# Shaping a minibinder against a Rhodospirillales HEPN domain protein

A lone tyrosine sits among aliphatic side chains and several arginines on a mostly helical surface of the target, a HEPN domain-containing protein from Rhodospirillales.

Target sequence: MKRKRYFPRPQPAGAVRPFETAEEAWFWFMRAHRARRDGQRFEAGGGMARPCEADDVYLAAVTLVRAGVLKVLHLRTLLEFGARDRPPDARLRDEARPARLWDEALDRMTTVLRRKGILA

Starting 80-residue minibinder: SYEDTAEVLEEMREFPSENPPEGELEFALAVLEQILREVRAELAAAGGDDPEREALIAEIRALIEEVEAELRAKREARNQ

A model of the two together, with the target as the first chain:
Amino acid sequence: MKRKRYFPRPQPAGAVRPFETAEEAWFWFMRAHRARRDGQRFEAGGGMARPCEADDVYLAAVTLVRAGVLKVLHLRTLLEFGARDRPPDARLRDEARPARLWDEALDRMTTVLRRKGILA
Amino acid sequence: SYEDTAEVLEEMREFPSENPPEGELEFALAVLEQILREVRAELAAAGGDDPEREALIAEIRALIEEVEAELRAKREARNQ
């Protein structure tokens, strides 16, 4: 018995591309979250196809928080500067400590995000 | 510190989407639970008599209950 084959789906928009860094993924997730909170449409920055849903980034962060890997100070920095859509600037007096925490937090997230296919 | 914890808690009050998906609620819950753990540790280290931290703990527990209730409701709605 012969079975019909569907036409290939028109998903030519270049293969889904993982984010290059945890920082890129975090800003993307923060933008997606803000758009949802504000009832706005979210369009992926730079025309990049989504490698995941925003909830996948949430769940990666949950894993690290529950394992005690991310602390309140890490979360404060990630949320504050994620909301500002820019990293802390280590050259500024008031942002030097946040910049260290930002780098530390994102470094800790890198392994989990890579394992999930969110990062390259 | 109390200021760092209070700041994250304030962010968590403003964080929720209008109709948050389960992943967002799981994240909010995990953050609130981490804040609670750290405030409790600070209270114990200070000798246990700190009304500001005790009030903060009560507030965090109330928020956790709200998030848990919403998460439970989302899970039930998904199963219908």

That tyrosine, Y58, meets the binder's F15 from helix 1 and its E24 and F27 from helix 2. The loop joining these helices runs past target R36 and R37.

All structures here are predicted, and each effect comes from a computed assessment of the interface, not from a measurement. Every design is made from, and compared with, the best one so far, called the parent.

## 1. Position 21

The first mutation is P to S at position 21, in the binder's loop, where the proline rests against target R36 and D55. The design ranks higher and becomes the parent.

Serine forms hydrogen bonds with both residues, so a small hydroxyl probably suits this charged spot better than a nonpolar ring. Elsewhere, binder M12 reaches target L79, while binder V8 leaves target V72.

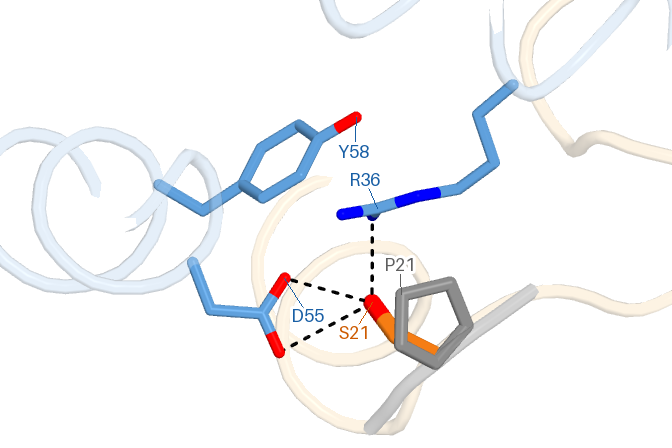
P to S at position 21, with the old side chain in gray, the new one in orange, and target R36, D55 and Y58 in blue. Dashes in these pictures mark polar contacts in a single prediction; the description keeps to bonds found in a majority of the models.

## 2. Positions 5 and 34

T to F at position 5, in helix 1, accompanies Q to Y at position 34, in helix 2. The threonine grazes target V72, and the glutamine lies against target V65. The pair is expected to reduce affinity sharply and is dropped.

Both rings contact V72, but the binder loses its backbone hydrogen bonds to target H33 and R37, and its D4 stops packing against target R76. Crowding around V72 may shift the binder, though either ring could be responsible.

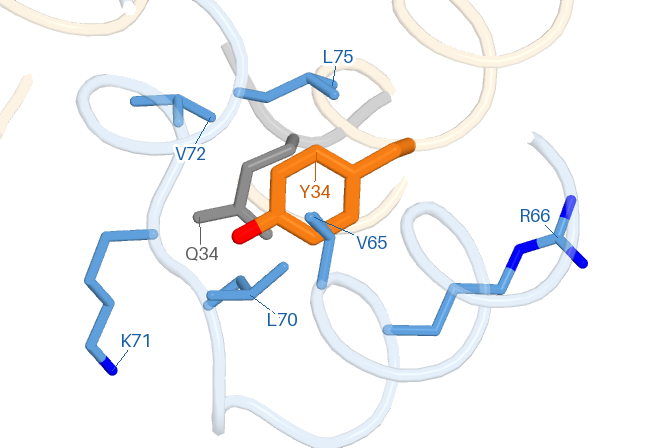
Q to Y at position 34, near target V65, K71 and V72.

## 3. Positions 23 and 34

Helix 2 receives G to A at position 23 and Q to L at position 34. The glycine only skims target D55, Y58 and L59, while the glutamine contacts target V65. This design ranks higher, and both mutations are carried forward.

Alanine settles against the residues glycine skimmed, and leucine spans target V65, K71 and V72. Some contacts lapse, including binder E14's backbone hydrogen bond to target R37. Both new residues favor helices and add modest nonpolar surface, so either could explain the gain.

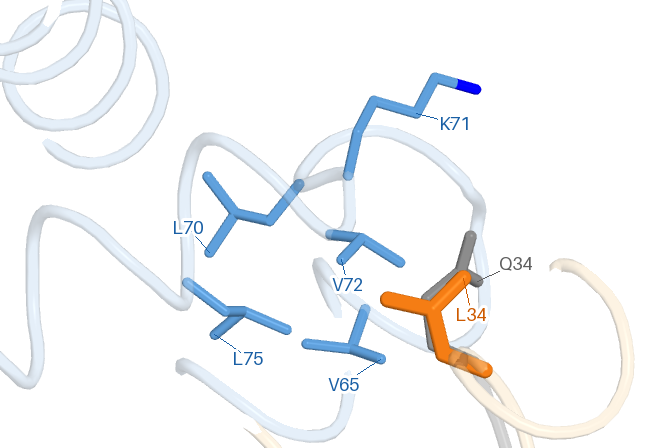
Q to L at position 34, near target V65, K71 and V72.

## 4. Positions 7 and 11

In helix 1, E to A at position 7 joins E to L at position 11. The first glutamate leans on target R76, and the second hardly reaches target L79. Together the mutations are expected to enhance affinity, making this the new parent.

Alanine keeps the R76 contact, leucine packs against target L79 and E80, and binder E14 regains its backbone hydrogen bond. Covering L79 and removing negative charge near E80 may both help, but the mutations' contributions cannot be separated.

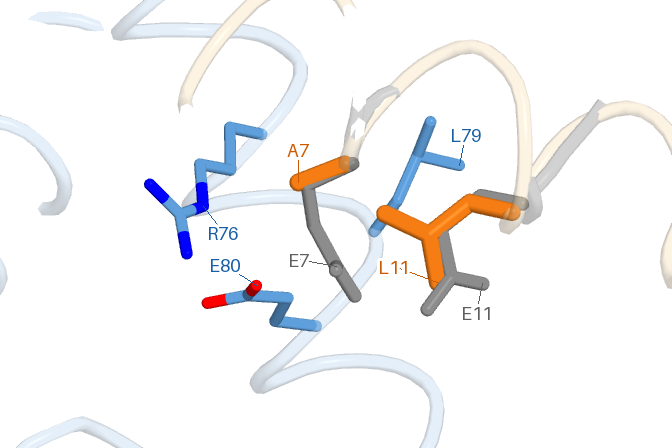
E to A at position 7 and E to L at position 11, with target R76, L79 and E80.

## 5. Position 18

E to P at position 18 replaces a loop residue that has no lasting contact with the target. The ranking hardly moves, and the parent stays.

Proline meets target R37, while binder S21 loses its hydrogen bond to target R36, possibly an even trade.

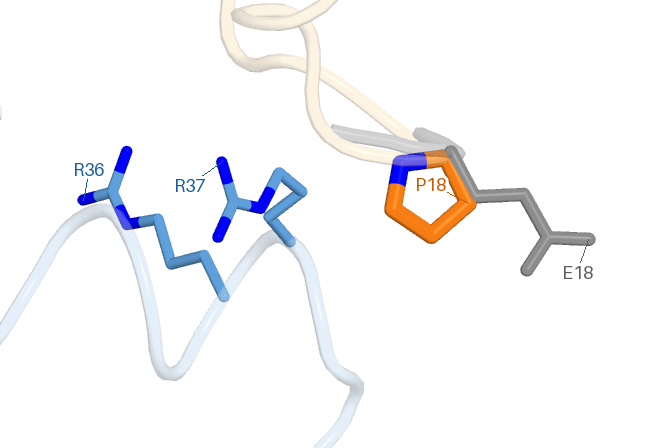
E to P at position 18, beside target R36 and R37.

## 6. Position 1

S to G at position 1 alters the binder's N-terminus, which does not engage the target. Predicted affinity is essentially unchanged, so serine is retained.

Glycine makes no stable contact either. Binder E14's backbone hydrogen bond disappears, suggesting that it contributes little.

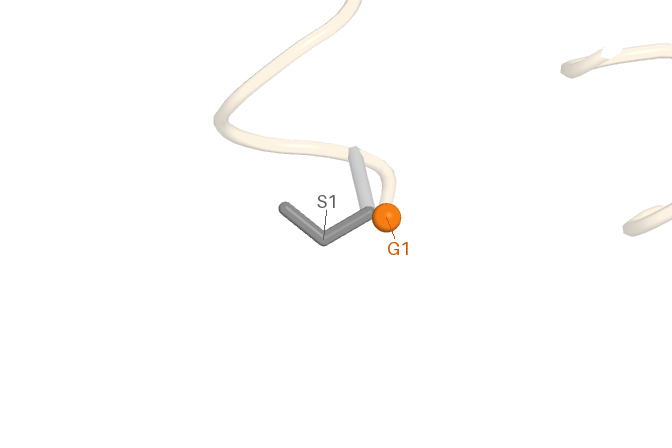
S to G at position 1, with no target residue close enough to draw.

## 7. Positions 14 and 40

This design combines E to Q at position 14, in helix 1, with R to Q at position 40, in helix 2. The glutamate has a backbone hydrogen bond to target R37, whereas binder R40 has no regular target partner. It ranks level with the parent and is set aside.

Binder Q14 merely brushes R37, and Q40 stays off the interface. Again the hydrogen bond looks dispensable.

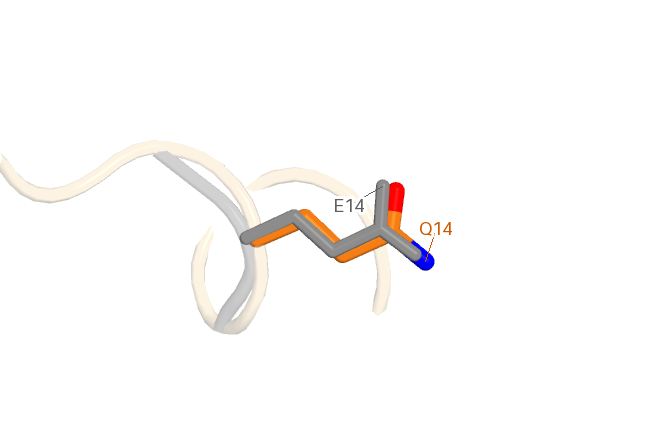
E to Q at position 14, with no target residue within drawing range.

## 8. Positions 15 and 16

F to M at position 15 comes with P to A at position 16, where helix 1 gives way to the loop. The phenylalanine nestles against target H33, Y58 and L79, with a backbone hydrogen bond to H33, and the proline grazes target R37. The result ranks far lower, and neither mutation is kept.

Methionine still touches H33 and Y58 but loses L79 and the hydrogen bond. Binder S17 and S21 lose contacts with target R36, as binder E14 does with R37. This spread of losses suggests that the loop has shifted.

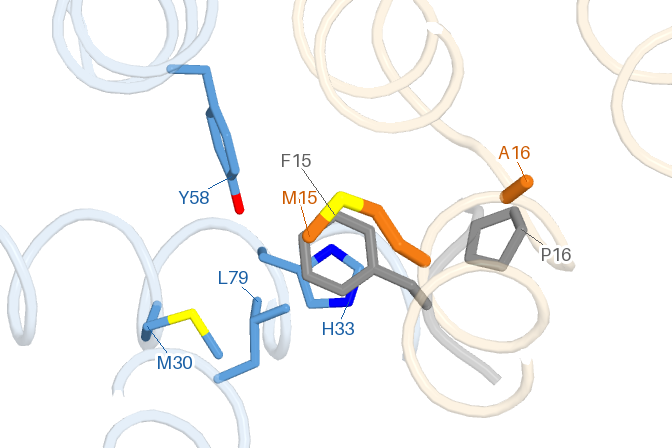
F to M at position 15 and P to A at position 16, with target M30, H33, Y58 and L79.

## 9. Positions 18 and 46

E to P at position 18 returns in the loop, now with A to L at position 46 in helix 2. Neither original residue contacts the target consistently. No appreciable change in affinity is expected, and the parent stands.

Proline again meets target R37, and leucine finds no partner. Binder S21 keeps its bonds this time, so the added R37 contact seems worth little.

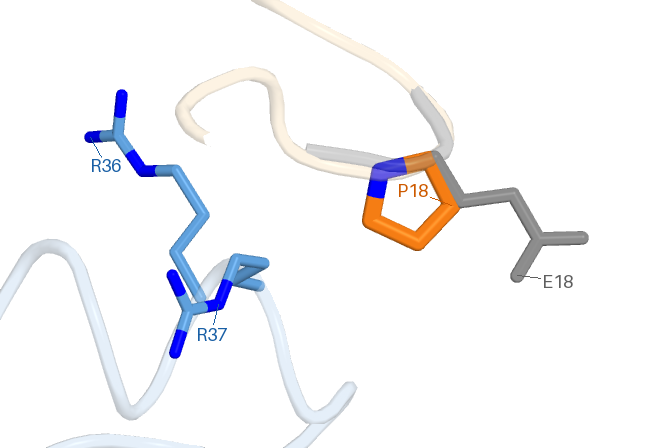
E to P at position 18, with target R36 and R37.

## 10. Positions 11 and 31

L to Q at position 11, in helix 1, is paired with V to L at position 31, in helix 2. The parent's leucine covers target L79 and E80, and its valine touches target L75. The design ranks lower and is discarded.

Glutamine keeps L79 but loses E80, while binder L31 still meets L75. A preference for a nonpolar residue at position 11 would fit both this result and design 4, although extra bulk at 31 may also cost something.

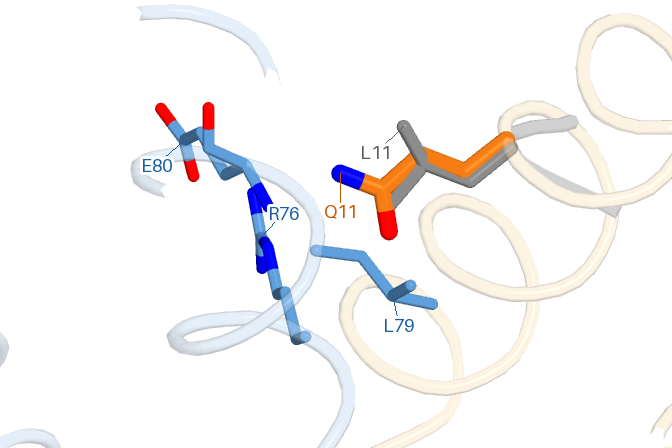
L to Q at position 11, near target R76, L79 and E80.

## 11. Position 15

F to M at position 15 now appears alone, removing the ring that contacts target H33, Y58 and L79. The two designs rank about equally, and phenylalanine remains.

Methionine gives up Y58 but holds H33, L79 and the backbone hydrogen bond. The large drop in design 8 therefore points to the loss of binder P16, alone or in combination with this mutation. Proline's rigidity plausibly holds the loop in place.

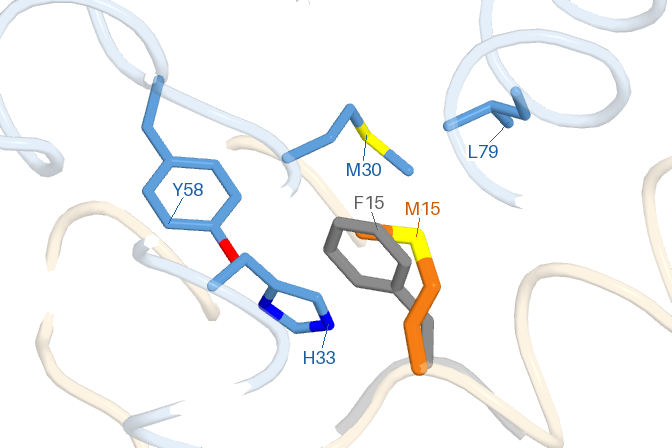
F to M at position 15, among target M30, H33, Y58 and L79.

## 12. Position 3

E to D at position 3 shortens a helix 1 side chain that only grazes target R76. Expected affinity holds steady, and the mutation is not adopted.

Aspartate keeps the same charge and marginal contact, which probably explains the tie.

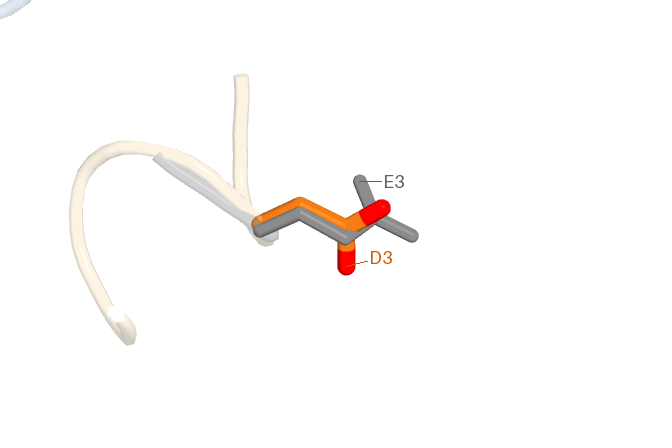
E to D at position 3, with no target residue near enough to show.

## 13. Positions 17 and 35

S to E at position 17, in the loop, accompanies I to F at position 35, in helix 2. The serine lies against target R36 and R37, and the isoleucine against target V72. A large reduction in affinity is predicted, so the parent is kept.

The binder cannot be placed reliably on the target, leaving no contacts to explain the drop. Either larger side chain might fit poorly.

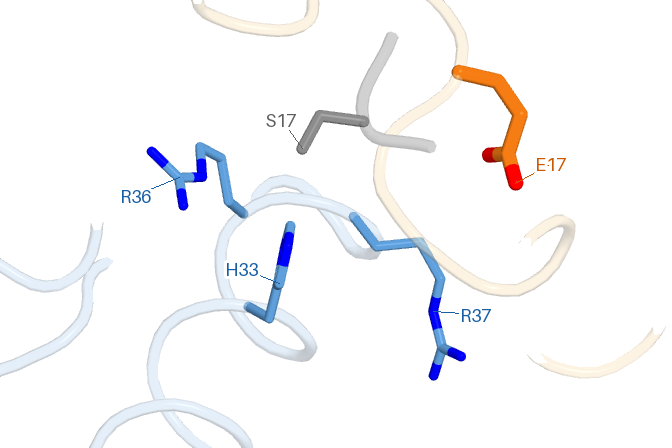
S to E at position 17, with target H33, R36 and R37.

## 14. Positions 1 and 17

Here S to G at position 1 joins S to T at position 17. The terminal serine has no fixed partner, while the loop serine touches target R36 and R37. The design ranks alongside the parent without replacing it.

Glycine stays unengaged and threonine keeps both arginine contacts, although binder S21 loses its hydrogen bond to R36. Position 17 apparently accepts another small hydroxyl side chain.

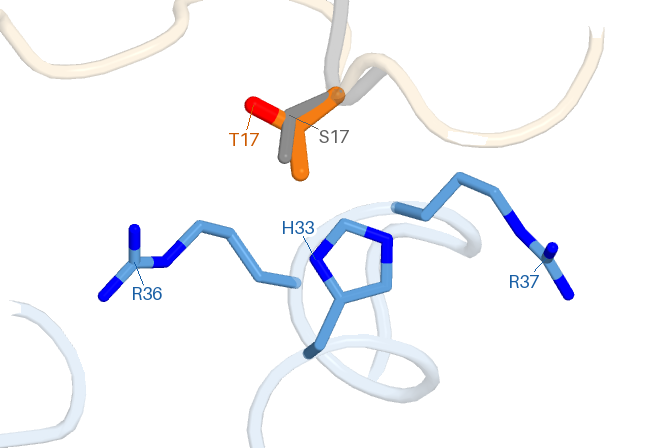
S to T at position 17, near target H33, R36 and R37.

## 15. Positions 14 and 17

E to Q at position 14 is combined with S to T at position 17. Both original residues contact target R37, and the serine also meets target R36. The predicted effect is neutral, and neither mutation is carried forward.

Glutamine loses the backbone hydrogen bond, threonine preserves serine's packing, and binder S21 again releases R36. These individual bonds to the arginines seem to matter little.

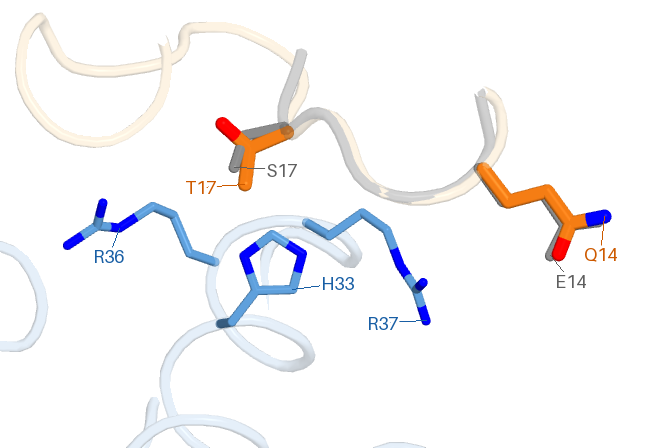
S to T at position 17 and E to Q at position 14, with target H33, R36 and R37.

## 16. Positions 7 and 30

A to L at position 7, in helix 1, comes with A to F at position 30, in helix 2. The first alanine touches target R76, and the second sits against target V62, V65 and R66. This design ranks much lower and is dropped.

Its modelled placement is too uncertain for contacts to be read. A ring may not fit where alanine lies so close to the target helix, but the leucine cannot be ruled out.

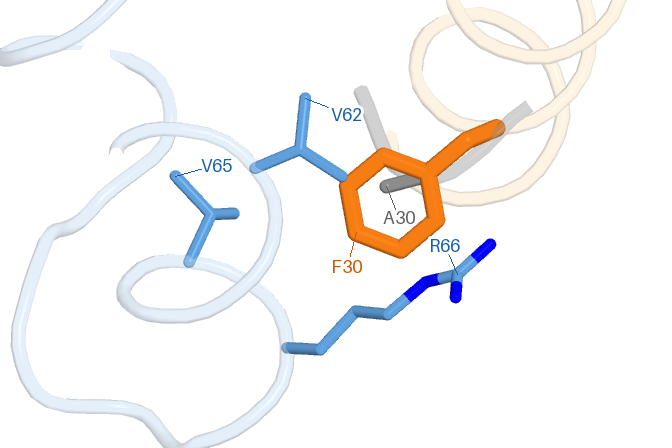
A to F at position 30, facing target V62, V65 and R66.

## 17. Position 3

E to Y at position 3 puts an aromatic ring in helix 1, where glutamate skims target R76. The ranking is much the same, and glutamate stays.

Tyrosine makes equally little contact. As with aspartate, the position seems too peripheral to matter.

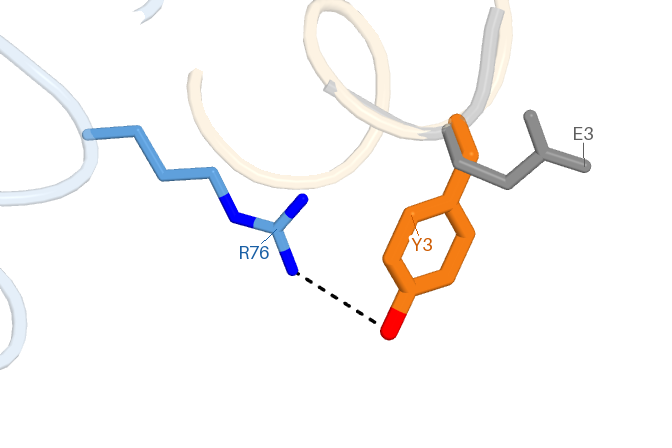
E to Y at position 3, beside target R76.

## What this target wants from a binder

Design 4 is the best overall, ranking far higher than the start, with a confidently predicted interface. It carries the new residues A7, L11, S21, A23 and L34.

Final sequence: SYEDTAAVLELMREFPSENPSEAELEFALAVLELILREVRAELAAAGGDDPEREALIAEIRALIEEVEAELRAKREARNQ

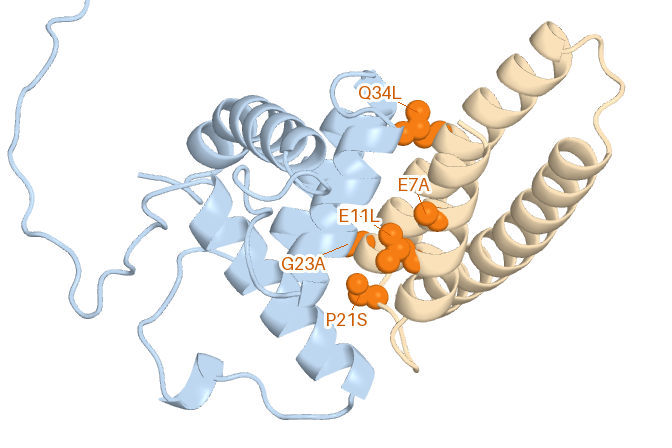
The final complex, with the target in pale blue, the binder in pale orange and side chains that differ from the start as orange spheres.

The predictions favor a nonpolar binder face fitted closely to the target's helices. Binder F15 and F27 meet target Y58, with methionine tolerated at 15. Leucines at 11 and 34 cover target L79 and the V65 and V72 patch, respectively, beside the aliphatic binder residues V31 and I35. Alanines at 7, 23 and 30 supply compact packing.

At the charged edges, the favored design has small hydroxyl residues at 17 and 21 near target R36, and keeps P16, probably for loop shape. Binder D4, E24 and E26 form salt bridges with target R76, R36 and R66, respectively, though no design tests them. The substitutions at binder positions 1, 3, 14, 18, 40 and 46 make little predicted difference.

The predictions disfavor new aromatic bulk facing target V62, V65 and V72, replacing the binder's P16, and a polar residue at binder position 11. Each of these cautions rests on paired mutations, so the share due to any one residue remains an inference.